# Redesigning a minibinder for a Shewanella TraR/DksA-family transcriptional regulator

The target, a TraR/DksA-family transcriptional regulator from Shewanella: MSTTHIRHELSELEANLRKEIGALPPFLEAIGEHYASLSLAELIDKLAQTPLADHPLFCQLNKLDAAFCQLDLGLYGLCSDCEAEIETERLSQDPTEQRCASCAEHYQHEHRHELRLTH

The starting binder: SLREEMVLLVVAAVEREFIEKAPPEERERKIAEFERMTLALAERALRWFDRLSPEAQRKTIERLRRMYGGAQ

Folding the sequences together gives this model.
Amino acid sequence: MSTTHIRHELSELEANLRKEIGALPPFLEAIGEHYASLSLAELIDKLAQTPLADHPLFCQLNKLDAAFCQLDLGLYGLCSDCEAEIETERLSQDPTEQRCASCAEHYQHEHRHELRLTH
Amino acid sequence: SLREEMVLLVVAAVEREFIEKAPPEERERKIAEFERMTLALAERALRWFDRLSPEAQRKTIERLRRMYGGAQ
Repeated sequence: MSTTHIRHELSELEANLRKEIGALPPFLEAIGEHYASLSLAELIDKLAQTPLADHPLFCQLNKLDAAFCQLDLGLYGLCSDCEAEIETERLSQDPTEQRCASCAEHYQHEHRHELRLTH
Repeated sequence: SLREEMVLLVVAAVEREFIEKAPPEERERKIAEFERMTLALAERALRWFDRLSPEAQRKTIERLRRMYGGAQ
């Protein structure tokens, strides 16, 4: 898959994530009505200063920003924690995936109580 | 420092990924924009890099060295 193809896919994901976050009532109170003009980096910086910094969609925005950066550096598709390529199926399910299956399992195990919010 | 090395590796990445790999008809324009592209990517890359754990930072630098900094 070409870098142009991947960049278009990430841009579509960005538009979707902005819609989802923009539908959150606390978002409008925290950011105001001019969020559409913010760059991704500016949006992340503003949200980091609000209670939404703990929201799962904010985590997804950070993964998206990382994916764009990795694409520009020639690192897209490489696990952040090891030297392995991230499995193709994992990237097809989430094009912003940062960890291979093995490292994702280790991270989840090491941060188990942080992920234990539901059954 | 690792942050200083990260900036140097960004310069190398811009040369490789955006100038050398560009179609010939786009290459002259991208060379003219080199400084702007490098500064923009460096700012973004440092923001991303600073969020990594110290071990991930070290591995990232080692990976970028292999890609851009080691072989001539």

All structures and binding effects described here are predictions, and none was measured.

## Around the target's Asp72 and Leu73

Round 1 makes Phe18Asn/Tyr68Met in the binder. Phe18 rests against the target's Asp72, and Tyr68 hydrogen-bonds to the backbone of its Leu73. The variant ranks far lower than the start. Neither replacement holds a contact, and binder Arg44 loses its salt bridge to Asp72, suggesting that this edge loosens.

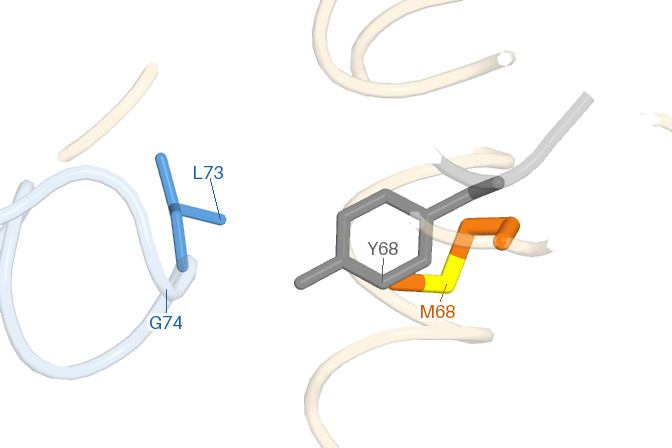
Tyr68Met near Leu73 and Gly74, with the old side chain gray, the new one orange and target residues blue. Each close-up shows one of several predicted models, with close polar atoms joined by dashes; some don't hold up in repeat predictions, and the text doesn't count them.

Round 2 tries Leu41Tyr/Arg51Phe on helix 2. Leu41 touches the target's Asp72 and Leu73, while Arg51 hydrogen-bonds to its Asn62. The pair underperforms badly in silico. Tyr41 keeps only Asp72 and Phe51 merely grazes Asn62, so either ring may fit poorly.

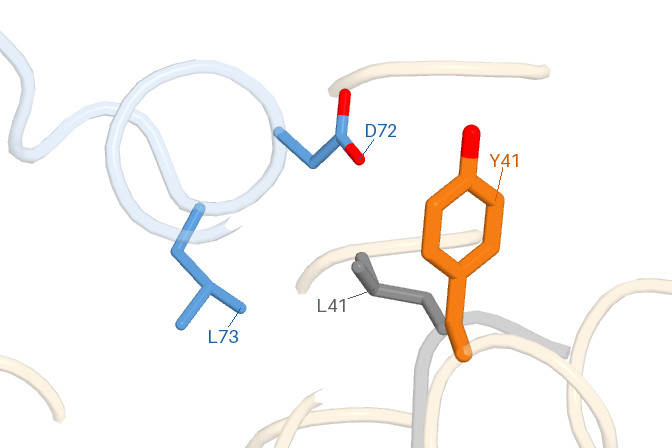
Leu41Tyr beside target Asp72 and Leu73.

Round 3, Phe18His/Tyr68Val, revisits the binder's contacts with target Asp72 and Leu73. It is predicted to be neutral, so the start remains the incumbent. Val68 has no stable partner, but His18 packs against Asp72 and hydrogen-bonds to its backbone, perhaps offsetting that loss.

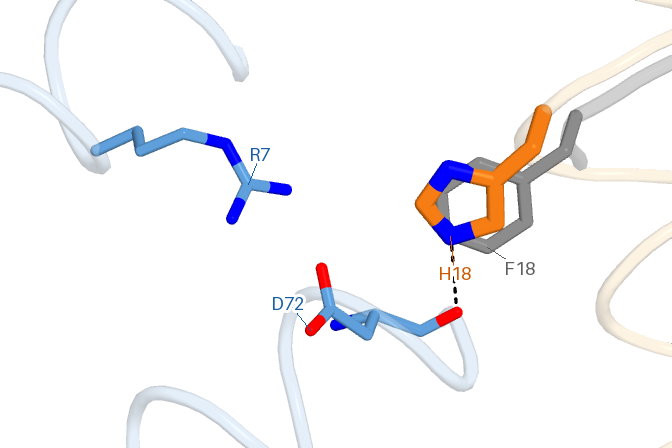
Phe18His with target Arg7 and Asp72.

## Helix 2 and its neighbors

In round 4, Arg44Glu/Thr60Arg replaces an arginine salt-bridged to the target's Asp65 and Asp72, and a threonine that brushes its Leu75. The design ranks far lower, and cannot be placed reliably on the target. Repulsion between Glu44 and the aspartates is plausible, though Arg60 could also interfere.

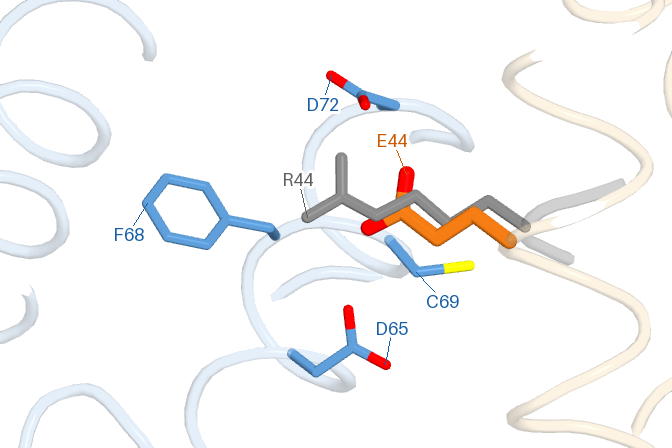
Arg44Glu among target Asp65, Phe68, Cys69 and Asp72.

Round 5 brings Arg29Ala/Arg51Thr. Arg29 has no lasting target contact, and Arg51 bonds to the target's Asn62. This variant outperforms the start in silico and becomes the incumbent. Neither new residue engages the target, but binder Arg47 gains a salt bridge to Asp65, Trp48 a hydrogen bond to Ser80, and Ala56 a contact with Asp81. The binder may settle differently, although its Arg63 gives up backbone hydrogen bonds.

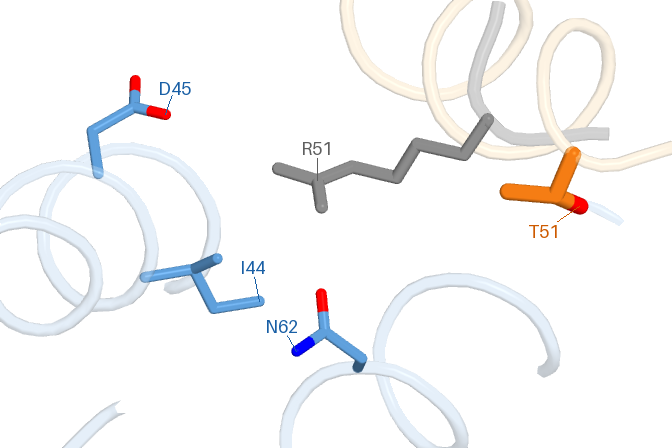
Arg51Thr near target Ile44, Asp45 and Asn62.

Round 6 tests Trp48Gln/Leu52Arg. Trp48 lies against the target's Ala66, Gln70 and Leu75 and bonds to its Ser80, which Leu52, in a binder loop, also touches. The change is predicted to be strongly deleterious. Arg52 still reaches Ser80, but Gln48 retains only Ala66, probably because glutamine cannot cover the surface that a broad indole ring does.

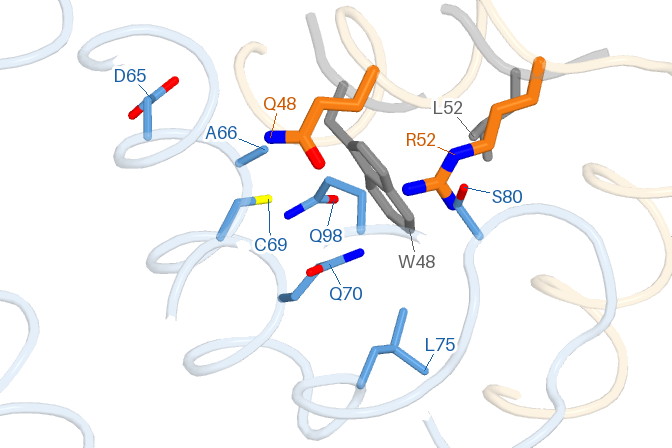
Trp48Gln/Leu52Arg facing target Ala66, Gln70, Leu75 and Ser80.

Round 7, Val10Tyr/Leu64Phe, enlarges a valine that grazes the target's Leu73 and a leucine that sits on its Leu75. The result ranks far below the incumbent. No dependable binding arrangement emerges, and crowding by either ring is only a guess.

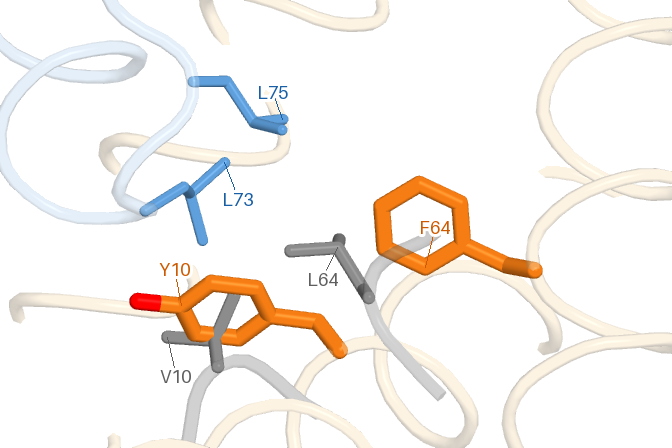
Val10Tyr/Leu64Phe beside target Leu73 and Leu75.

Round 8 makes Arg47Lys/Leu52Met, where Arg47 pairs with the target's Asp45 and Asp65 and Leu52 meets its Ser80. The variant underperforms in silico. Lys47 holds only Asp45, while Met52 and Trp48 lose their grip on Ser80. Arginine's wide, charged tip may span the aspartates better than lysine's single amine.

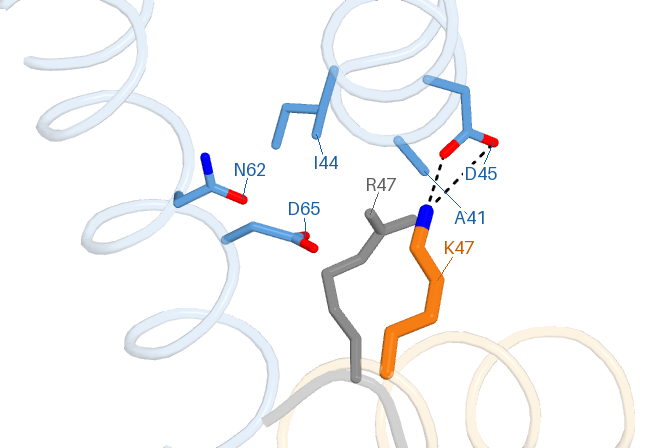
Arg47Lys near target Asp45 and Asp65.

Round 9 introduces Arg44Ser/Lys59Arg. Arg44 bridges the target's Asp65 and Asp72 and touches its Cys69, while Lys59, on helix 3, leans on its Glu83. Predicted to be beneficial, the pair is carried forward. Ser44 hydrogen-bonds to Asp65, Arg59 bonds to the backbone of Asp81, and binder Trp48 now reaches Cys69. The smaller serine may make room for the tryptophan, though either mutation could be responsible.

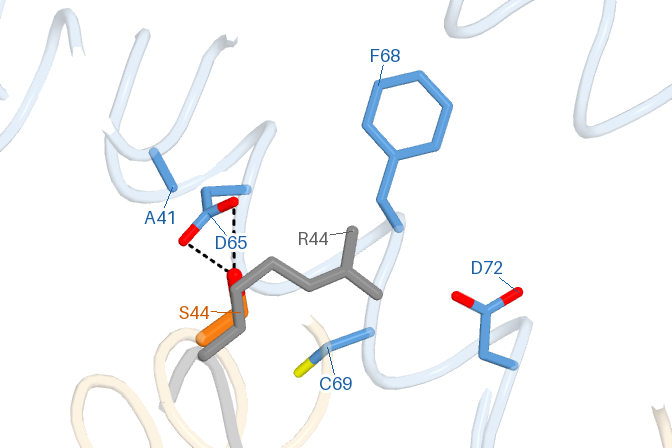
Arg44Ser among target Asp65, Cys69 and Asp72.

## The flanks at the target's Glu83 and Asp72

Round 10 is Leu52Phe/Arg63Gln. Leu52 contacts the target's Ser80, and Arg63 runs along its Leu75 and Leu78 to a salt bridge with Glu83. The design ranks much lower. Phe52 stays on Ser80, but Gln63 keeps only Leu75, suggesting that arginine's length and charge both matter here.

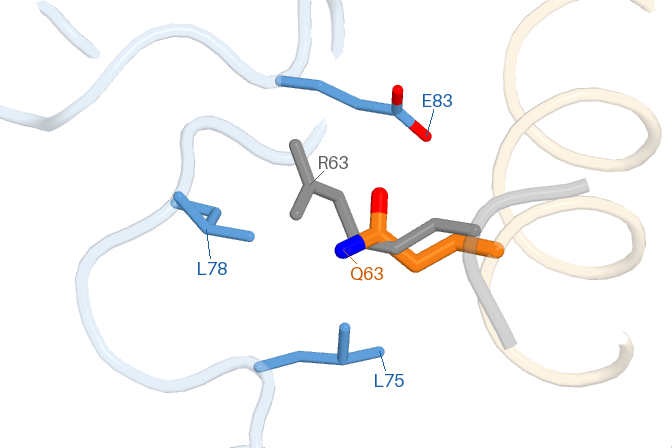
Arg63Gln with target Leu75, Leu78 and Glu83.

Round 11, Phe34Ala/Met37Arg, changes helix 2 residues that make no consistent target contact. The ranking hardly moves, and the incumbent stays. Arg37 forms a salt bridge with the target's Asp72 but sits near its Arg7, and binder Phe18 loses its Asp72 contact. These effects may cancel.

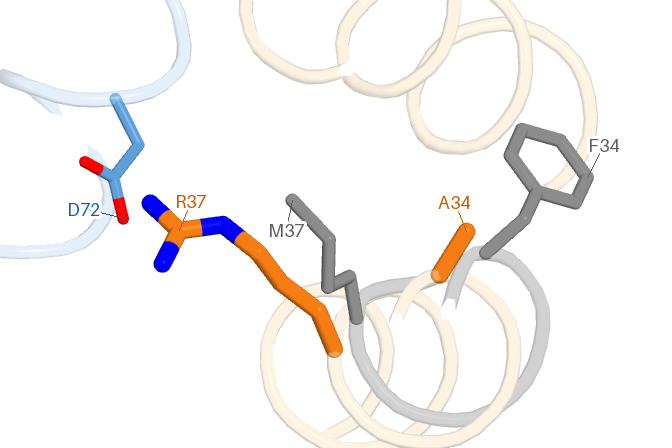
Phe34Ala/Met37Arg near target Asp72.

Round 12 applies Glu17Asn/Arg36Glu. Glu17, on helix 1, only skims the target's Asp72, and Arg36 has no steady partner. The variant ranks higher and takes over as the incumbent. Asn17 hydrogen-bonds to the backbone of Asp72, and removing a negative charge beside that aspartate may also help. Glu36 holds no target contact, so its share is unclear.

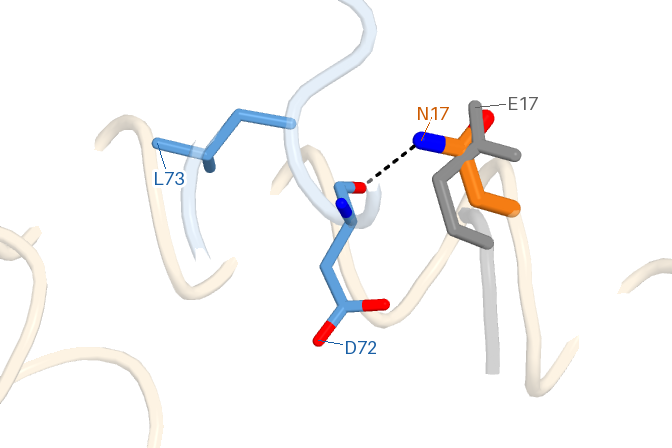
Glu17Asn beside target Asp72 and Leu73.

Round 13 tries Leu41Arg/Arg59Asp. Leu41 now lies against the target's Cys69 and Asp72, while Arg59 bonds to its Asp81 backbone and touches Glu83. The predicted effect is severely deleterious. Arg41 gains a salt bridge to Asp72 but leaves Cys69, as does binder Trp48, and Asp59 scarcely reaches Glu83. Lost packing and an acid facing an acidic loop are both likely costs.

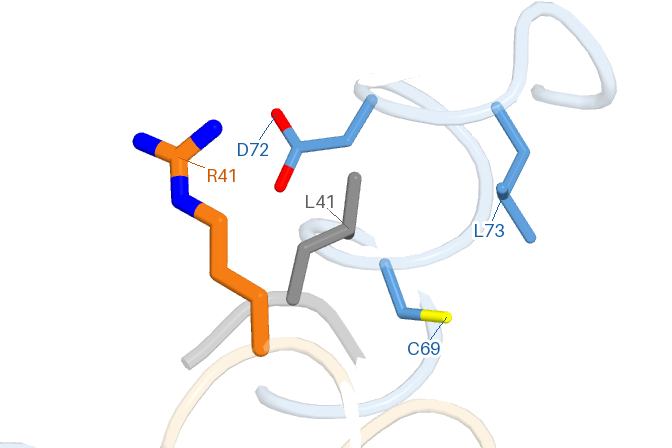
Leu41Arg with target Cys69, Asp72 and Leu73.

## The target's acidic patches

In round 14, Glu43Gln/Ser44Arg alters a glutamate close to the target's like-charged Asp45 and the serine bonded to its Asp65. It underperforms the incumbent in silico. Gln43 holds no contact. Arg44 pairs with Asp65 and packs against the target's Ala41 and Cys69, while binder Trp48 loses Cys69. This echoes round 9 and suggests that the two side chains compete for space.

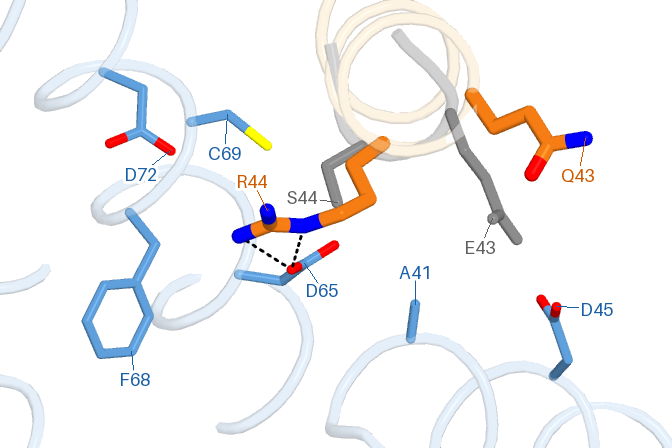
Glu43Gln/Ser44Arg near target Asp45, Asp65 and Cys69.

Round 15 makes Arg47Glu/Leu52Ser. Arg47 rests on the target's Ile44 and pairs with its Asp45 and Asp65, and Leu52 covers its Ser80. The variant falls far down the ranking, with no trustworthy placement on the target. Glu47 would probably repel the aspartates, and Ser52 offers less surface for packing.

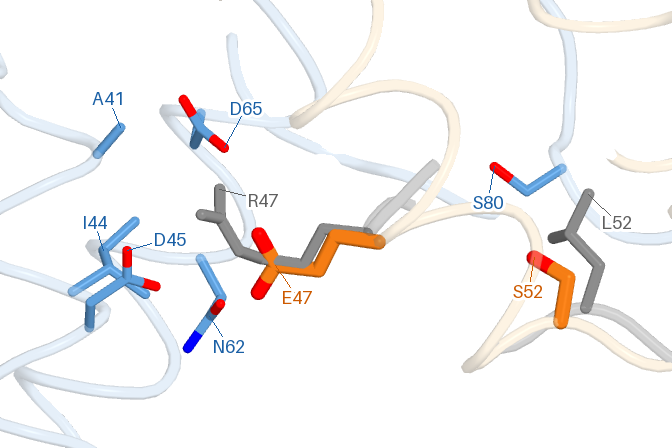
Arg47Glu/Leu52Ser, overlaid on the earlier design's pose, near target Asp45, Asp65 and Ser80.

Round 16 combines Phe18His/Arg59Lys. Phe18 touches the target's Asp72, and Arg59 engages its Asp81 backbone and Glu83. The combination is predicted to be deleterious. Lys59 keeps Glu83 but not the backbone bond, and His18, unlike in round 3, finds no stable contact. Either loss could account for the drop.

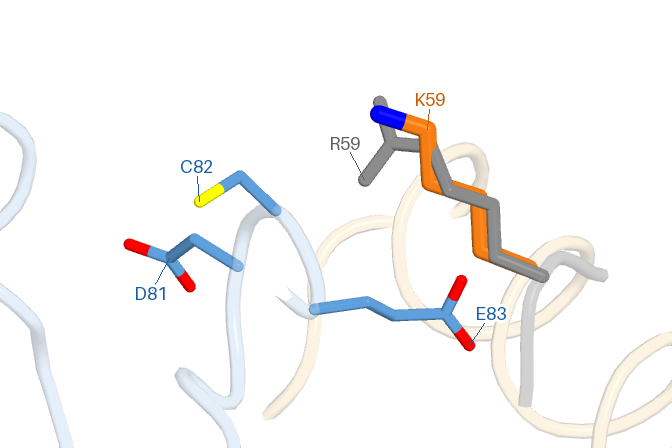
Arg59Lys beside target Asp81, Cys82 and Glu83.

## The surface around the target's Cys69 and Leu75

Round 17 tests Trp48Ser/Leu64Val. Trp48 spans the target's Ala66, Cys69, Gln70, Leu75 and Ser80, and Leu64 also meets Leu75. The design underperforms by a wide margin in silico. Val64 keeps its contact, but Ser48 only brushes Ala66, and binder Phe18 and Arg63 lose Asp72 and Glu83, respectively. As in round 6, removing the indole is the likelier cause.

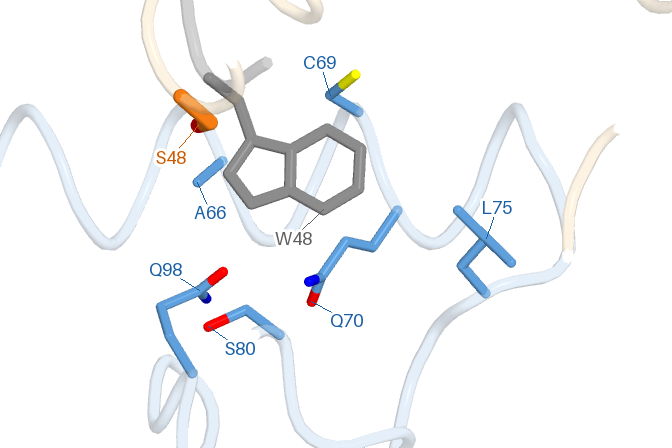
Trp48Ser facing target Ala66, Cys69, Gln70, Leu75 and Ser80.

Round 18 is Ala45Phe/Leu52Ile. The binder's Ala45 lightly touches the target's Cys69 and Leu73, and Leu52 sits on its Ser80. The variant ranks far lower. Phe45 packs against Cys69, Leu73 and Leu75, but binder Trp48 loses Cys69, Gln70 and Leu75, and Ile52 hardly meets Ser80. The new ring appears to displace the tryptophan.

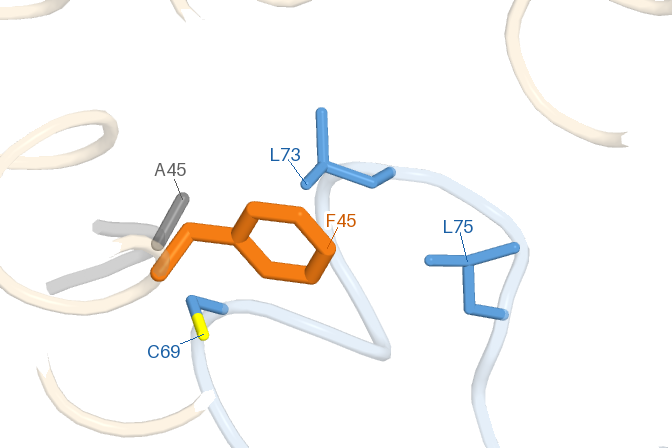
Ala45Phe against target Cys69, Leu73 and Leu75.

## What the target wants from a binder

The best design is the incumbent from round 12, carrying Glu17Asn/Arg29Ala/Arg36Glu/Arg44Ser/Arg51Thr/Lys59Arg. It ranks far higher than the start, with a confidently predicted interface.

Its sequence: SLREEMVLLVVAAVERNFIEKAPPEEREAKIAEFEEMTLALAESALRWFDTLSPEAQRRTIERLRRMYGGAQ

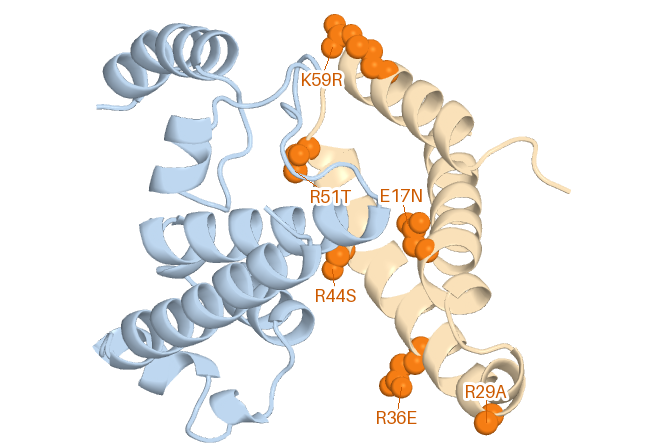
The final complex, with the target pale blue, the binder pale orange and side chains that differ from the start as orange spheres.

Because mutations came in pairs, individual preferences are inferences. The predictions favor a central Trp48 on the binder, covering the target from Ala66 and Cys69 to Leu75 and Ser80, with small neighbors, Ser44 and Ala45, leaving it room. Binder leucines at 41, 52 and 64 supply the surrounding packing.

At the edges, they favor arginines on the binder: Arg47 for the target's Asp45 and Asp65, Arg59 for its Asp81 backbone, and Arg63 for its Leu75, Leu78 and Glu83. Binder Asn17 and Tyr68 offer hydrogen bonds to the backbone at Asp72 and Leu73, with Phe18 packing alongside, although Tyr68 could be replaced at no net cost when paired with His18.

The predictions argue against acids at binder positions 44, 47 and 59, a smaller residue at 48, new aromatic rings at 41, 45 or 64, and salt bridges gained at the expense of the tryptophan's packing.